User: The target is a nucleoside 2-deoxyribosyltransferase-like protein from Bacteroidota.

Target sequence: MKTKIYLAGGFKGGWHDIVIEKLGSDFICFNPQKHDLNDVEKYTSWDLYHVEKCDILFGYMSRDNPSGYGLALEIGYAKAMNKLIILVDERSEHDEVFKRYFSICQESANVAFDTLDEAIGYVKSFVI

Starting minibinder: SLSREDRAFLLRRLLANAREAVRRAFADPELARRIRFRSGGAGGDPDASPEEKMERNVRQFFQNFLRREDIDESLLRRLR

Predicted starting complex, target first:
């Protein structure tokens, strides 16, 4: 019986694999980067299904993410389902337009961190 | 399936374990100052302390976790 984590955010930088490695086998991670689905209907269904099935949405707003629309959708869905939402926002400090338009995502989260490592440390408190 | 009494026991045990783990994490005062807890949605208290907001998050998590379809007596045996 393990905590299930949906890893929400852009695919650049290899951060999904880093988070999975640092959390280790005590957690189950749903990694949308791994489903290798190219059809928008299929990967939308996969992503939203796993947001529904997770215990934690772990959201990463990296500096290099060219968009945020998919992440914002997933945060809203997770919020409606009362999931624990943990965000790492490394982009708002460097992008005032993003900060302005995505502040609702920040306020919708349960907790926010400045770095991945800090958020990973907090997630480890939810081991079963 | 698990009884209401068993679920209440599991919640108490899981909350106790998680509170200890979070207290350990908050022992780093630099990290504790950077954590930004939110209180959005109905029932949130924006004036609550960071620790009170954290306690609410932990309770919300384990209440939802214990509603999972795959929760069974193996968890109860492990935590007793």
């Amino acid at each position: 019986m393990k905590t299930k984590i949906y890893l929400a955010g852009g695919f650049k930088g290899g951060w999904h694999d880093i988070v999975i490695e640092k959390l280790g086998s005590d957690f189950i991670c749903f990694n949308p980067q791994k489903h290798d689905l190219n059809d928008v209907e299929k990967y939308t269904s996969w992503d939203l299904y796993h947001v529904e099935k997770c215990d934690i949405l772990f959201g990463y707003m990296s500096r290099d993410n060219p968009s945020g629309y998919g992440l914002a959708l997933e945060i809203g869905y997770a919020k409606a389902m009362n999931k624990l939402i943990i965000l790492v926002d490394e982009r708002s400090e460097h992008d005032e337009v993003f900060k302005r338009y995505f502040s609702i995502c920040q306020e919708s989260a349960n907790v926010a961190f400045d770095t991945l490592d800090e958020a990973i440390g907090y997630v480890k408190s939810f081991v079963i | 399936s698990l009884s209401r009494e068993d679920r209440a026991f599991l919640l108490r045990r899981l909350l106790a374990n998680a509170r200890e783990a979070v207290r350990r994490a908050f022992a780093d005062p630099e990290l504790a100052r950077r954590i930004r807890f939110r209180s959005g949605g109905a029932g949130g208290d924006p004036d609550a302390s960071p620790e009170e907001k954290m306690e609410r998050n932990v309770r919300q998590f384990f209440q939802n976790f214990l509603r999972r379809e795959d929760i069974d007596e193996s968890l109860l045996r492990r935590l007793r």

Model: Every structure and binding effect described here is computed, not measured.

User: What happens on swapping binder Phe61 to Tyr?

Model: Predicted affinity decreases, so the starting design remains the incumbent. On binder helix 3, either ring lies against target Thr3, Asp55, Ile56, Leu84 and Phe126. Tyrosine adds a hydrogen bond to Thr3, but binder Gln60 loses its bonds to target Lys83 and Asn110. The hydroxyl may be awkward to accommodate.

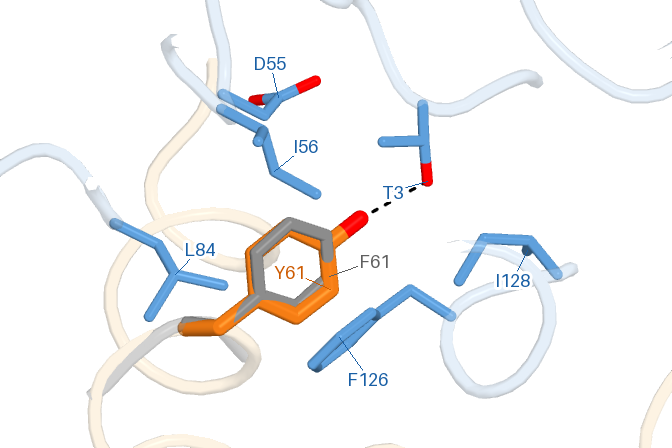
Phe61 to Tyr, with the old side chain gray, the new one orange and target residues including Thr3, Leu84 and Phe126 blue. Each close-up shows one of several predicted models, with close polar atoms joined by dashes; the text follows the consensus of the predictions, so the two can differ.

User: What about Arg38 to Leu with Ile71 to Leu?

Model: The pair is inferior by the score. Binder loop residue 38 loses its salt bridge to target Glu107 and its hydrogen bond to the Gln106 backbone, although binder Ser39 and Gly40 form new bonds. Residue 71, in another loop, still touches target Met1. The contacts point toward Leu38, but this step does not separate the swaps.

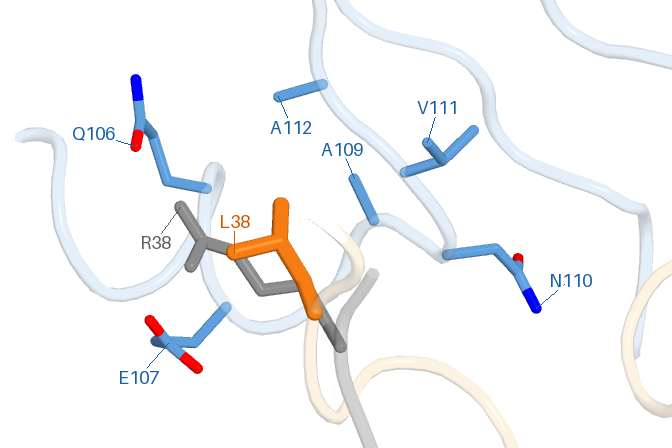
Arg38 to Leu beside target Gln106, Glu107 and Asn110.

User: And Arg36 to Lys?

Model: Predicted affinity is essentially unchanged, and Arg36 stays. Lysine preserves this loop position's backbone hydrogen bond with target Ala112 and salt bridge with Asp114, so either positive side chain seems adequate.

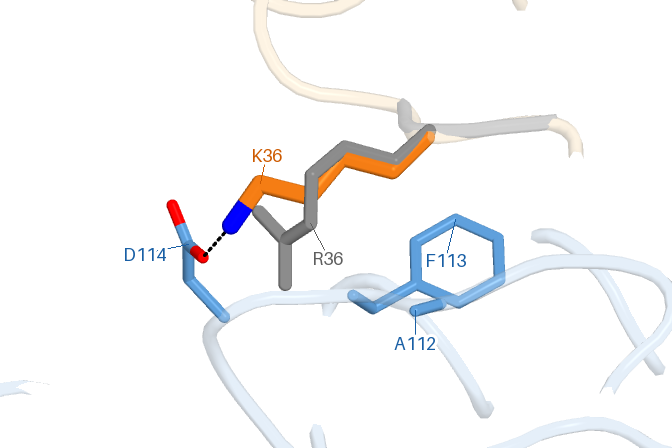
Arg36 to Lys beside target Ala112, Phe113 and Asp114.

User: How does Ile35 to Trp fare with Asn57 to Ser?

Model: It is about level by the score and is not kept. In the binder loop, tryptophan retains contact with target Phe113 and reaches Tyr122. On helix 3, the shorter serine gives up hydrogen bonds to target Asn110 and contact with Leu84. A gain may offset a loss, or both may matter little.

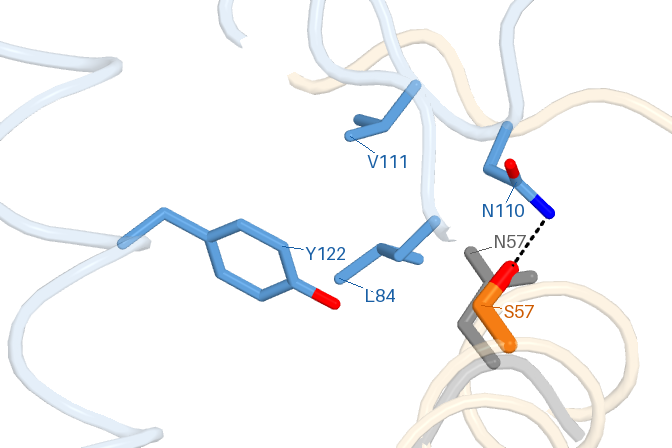
Asn57 to Ser near target Leu84 and Asn110.

User: What does Arg38 to Gln do?

Model: Predicted affinity holds steady, so the incumbent stands. Glutamine loses the salt bridge to target Glu107 but still hydrogen-bonds to the Gln106 backbone. A neutral polar side chain can apparently stand in for arginine.

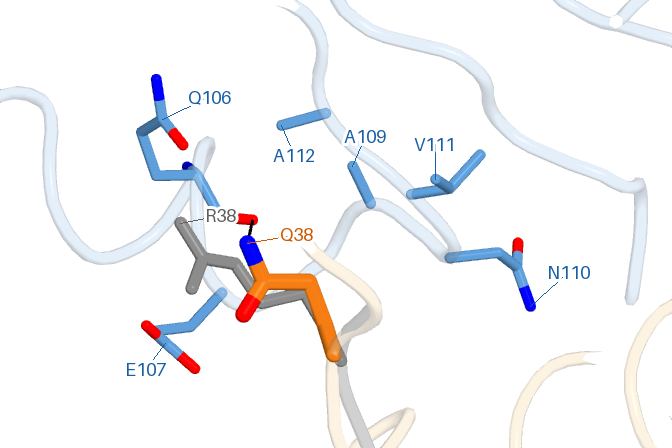
Arg38 to Gln beside target Gln106, Glu107 and Asn110.

User: Suppose the swap is Phe65 to Thr?

Model: Predicted affinity decreases. The helix 3 phenylalanine rests against target Met1 and Ile128, which the small threonine hardly reaches. Binder Phe62 also loses contact with target Phe126 and Ile128, suggesting that the surrounding hydrophobic patch loosens.

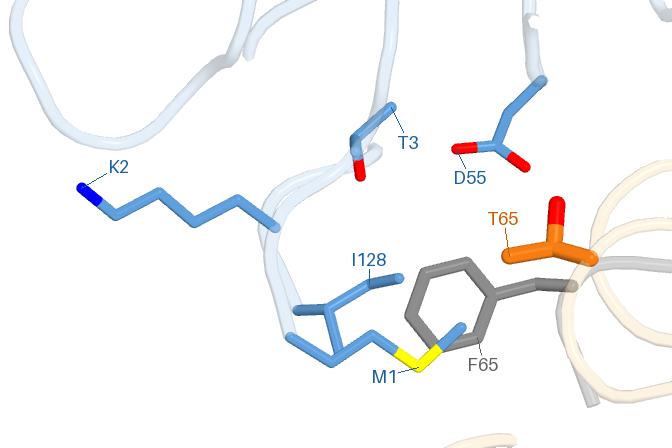
Phe65 to Thr near target Met1, Asp55 and Ile128.

User: How about Leu75 to Trp?

Model: The score shows no real change, and Leu75 stays. On helix 4, leucine only grazes target Ile128, whereas tryptophan lies against both it and Met1. Other contacts appear, but binder Phe62 and Asn64 lose some of theirs, so the bulk may simply redistribute the packing.

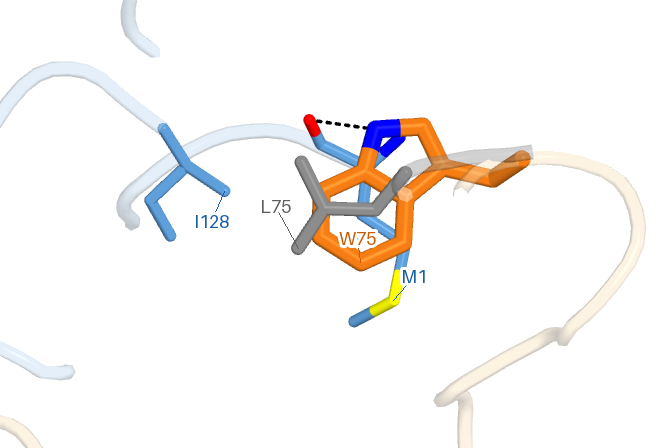
Leu75 to Trp near target Met1 and Ile128, with the old binder overlaid on the new pose.

User: And Ile71 to Met?

Model: It roughly ties the incumbent by the score and is set aside. Both hydrophobic side chains touch target Met1, and a new contact between binder Leu75 and target Ile128 brings no evident benefit.

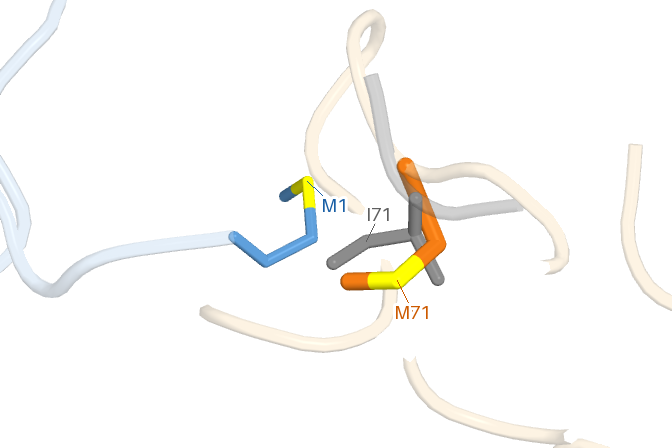
Ile71 to Met beside target Met1.

User: What comes of Asn64 to Met with Phe65 to Asn?

Model: Predicted affinity decreases sharply. On helix 3, Met64 trades a hydrogen bond to the target Asn82 backbone for packing against Asn82 and Lys83. Asn65 scarcely reaches target Met1 and Ile128, and binder Phe62 again loses its packing. This resembles the Thr65 result, though Met64 may share the blame.

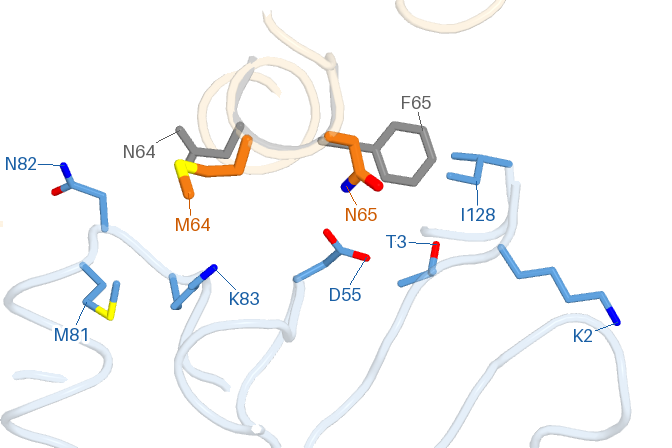
Asn64 to Met and Phe65 to Asn near target Asn82, Lys83 and Ile128.

User: What about Ile71 to Leu alone?

Model: Predicted affinity stays about the same, and Ile71 remains. Leucine meets target Met1 as isoleucine does. This suggests that Arg38 to Leu accounts for the loss when the two are combined.

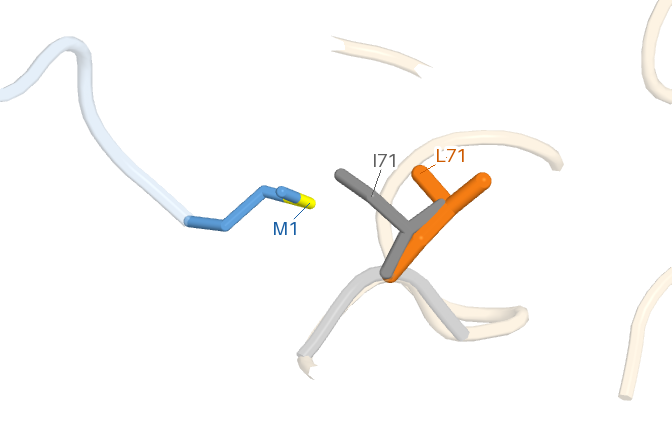
Ile71 to Leu beside target Met1.

User: And Arg38 to Lys?

Model: Predicted affinity increases, and this design becomes the incumbent. Lysine keeps the salt bridge to target Glu107, the packing against Ala109 and the backbone pairing with Asn110, while dropping the hydrogen bond to Gln106. Its smaller charged tip may fit more easily, but no new contact explains the gain.

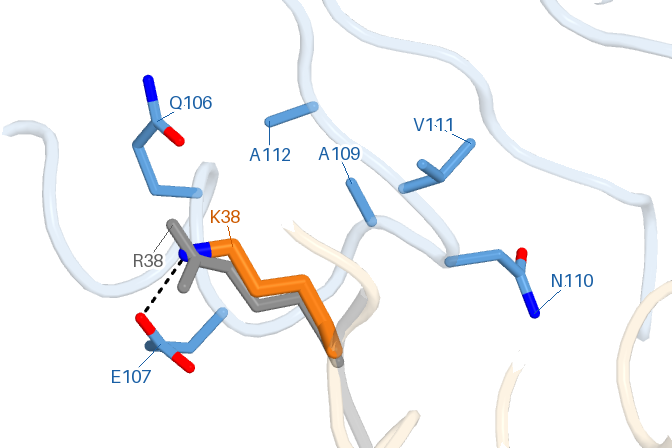
Arg38 to Lys beside target Glu107, Ala109 and Asn110.

User: From there, what about Lys38 to Val with Phe61 to Ile?

Model: The pair is far inferior by the score. The swaps remove the charge facing target Glu107 and the ring against Ile56, Leu84 and Phe126. The binder cannot be placed reliably, so its new contacts are unknown, and neither swap can be singled out.

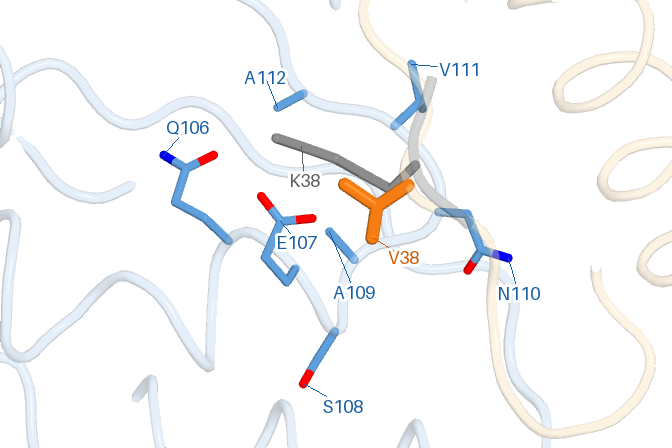
Lys38 to Val near target Glu107 and Asn110, with the variant overlaid on the earlier pose.

User: What does Asp70 to Tyr do?

Model: Predicted affinity decreases steeply. This loop aspartate touches target Met1 and forms a salt bridge with Lys4, while the uncharged tyrosine merely brushes Met1. Binder Arg68 also loses its hydrogen bond to target Lys2 and its packing against Asp55, so the small acid may help seat the loop.

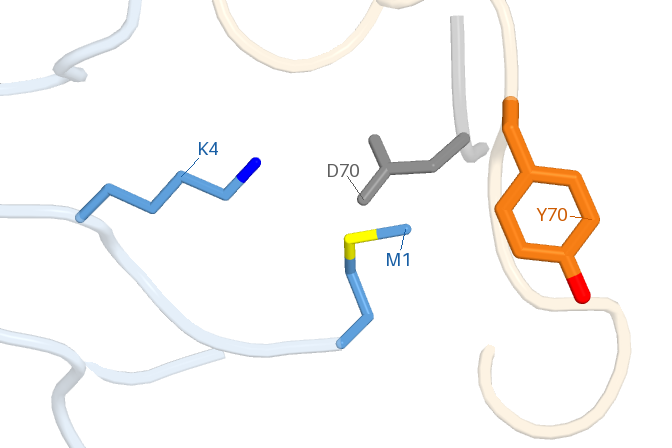
Asp70 to Tyr near target Met1 and Lys4.

User: How about Lys38 to His with Arg68 to Ile?

Model: This step is inferior by the score. Histidine replaces the salt bridge to target Glu107 with hydrogen bonds to Glu107 and Gln106. Loop residue Ile68 makes only glancing contact, losing arginine's salt bridge to target Asp55 and bond to the Lys2 backbone. Losing either charge could matter, and the binder also shifts position, which further blurs the cause.

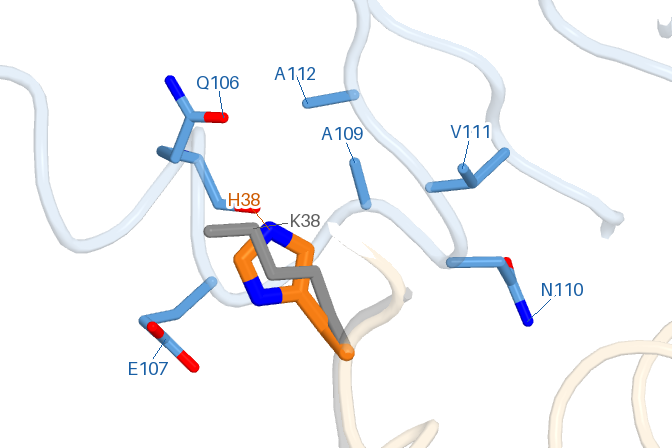
Lys38 to His beside target Gln106, Glu107 and Asn110.

User: And Asn64 to Arg?

Model: Predicted affinity is much the same, so Asn64 stays. Its hydrogen bond moves from the backbone of target Asn82 to that of Met81. The new charge sits near the like-charged target Lys83, and binder Gln60 lets go of target Asn82, without apparent net cost.

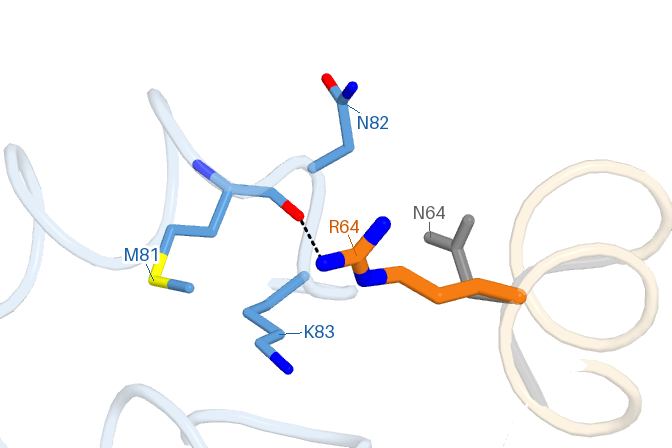
Asn64 to Arg beside target Met81, Asn82 and Lys83.

User: What if Arg36 to Lys is combined with Phe61 to Tyr?

Model: Predicted affinity decreases. Lys36 keeps arginine's contacts and Tyr61 again bonds to target Thr3, but binder Asp70 loses its salt bridge to target Lys4. The earlier single swaps make tyrosine the likelier cause.

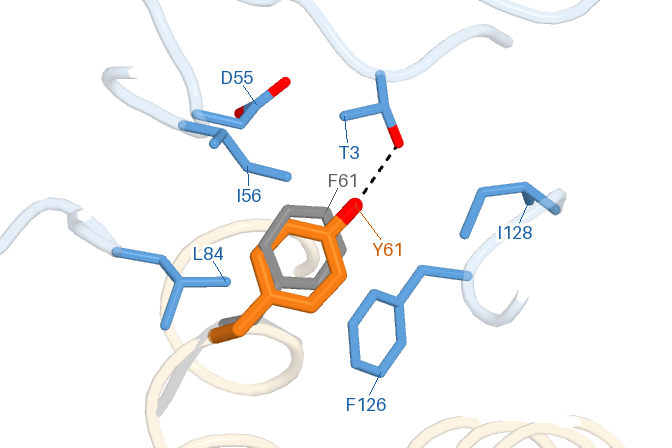
Phe61 to Tyr among target Thr3, Asp55, Leu84 and Phe126.

User: What about Ala25 to Tyr?

Model: It is on a par with the incumbent by the score and is not adopted. On helix 1, alanine only skims target Gly121 and Ser125. Tyrosine reaches target Tyr122, but binder Phe37 loses contact with that same ring, so one partner may just replace another.

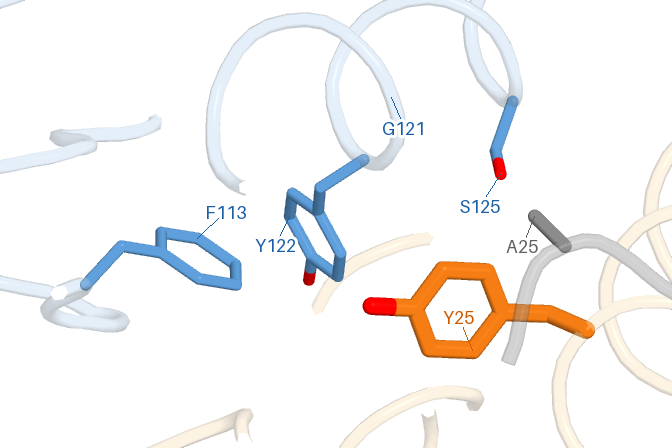
Ala25 to Tyr near target Gly121, Tyr122 and Ser125.

User: And Ile35 to Val with Phe61 to His?

Model: The pair is superior by the score and becomes the incumbent. Valine still touches target Phe113, now joined by binder Leu31. Histidine loses contact with target Thr3 but stays against Asp55, Ile56, Leu84 and Phe126. A compact polar ring may suit a hydrophobic site bordered by an acid, though neither swap is tested alone.

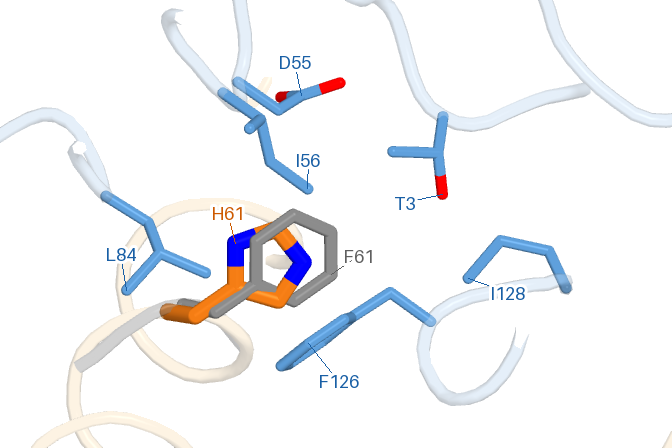
Phe61 to His among target Asp55, Ile56, Leu84 and Phe126.

User: Which design is best overall, and what does this target want?

Model: The best carries Ile35 to Val, Arg38 to Lys and Phe61 to His. It is far superior to the start by the score, and its interface is predicted with confidence.

Final sequence: SLSREDRAFLLRRLLANAREAVRRAFADPELARRVRFKSGGAGGDPDASPEEKMERNVRQHFQNFLRREDIDESLLRRLR

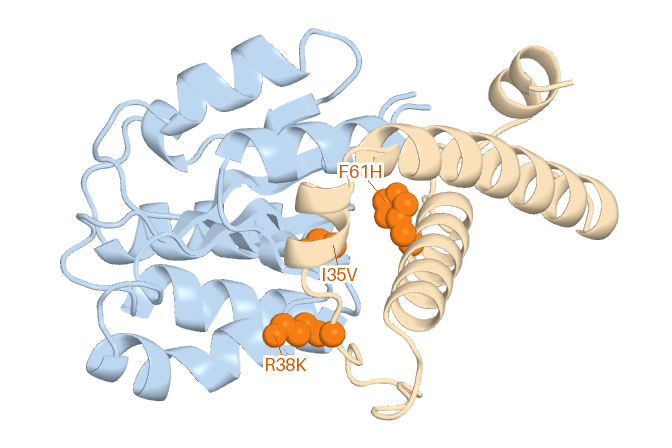
The final complex, with the target pale blue, the binder pale orange and the changed side chains as orange spheres.

The predictions favor a binder loop whose backbone pairs with target Asn110 and Ala112. In it, they favor a hydrophobic residue at 35 against target Phe113, Arg or Lys at 36 facing Asp114, and Lys at 38 facing Glu107.

On binder helix 3, they favor a compact ring at 61 against target Ile56, Leu84 and Phe126, best seen as His alongside Val35, and Phe65 against target Met1 and Ile128. In the following loop, Arg68 facing target Asp55 looks worth keeping. So does Asp70, although its salt bridge is absent from the final model. Binder position 71 accepts Ile, Leu or Met.

The predictions disfavor Tyr at binder positions 61 and 70, small polar residues at 65 and probably aliphatic ones at 38. Extra aromatic bulk at 25 or 75 makes new contacts without raising predicted affinity.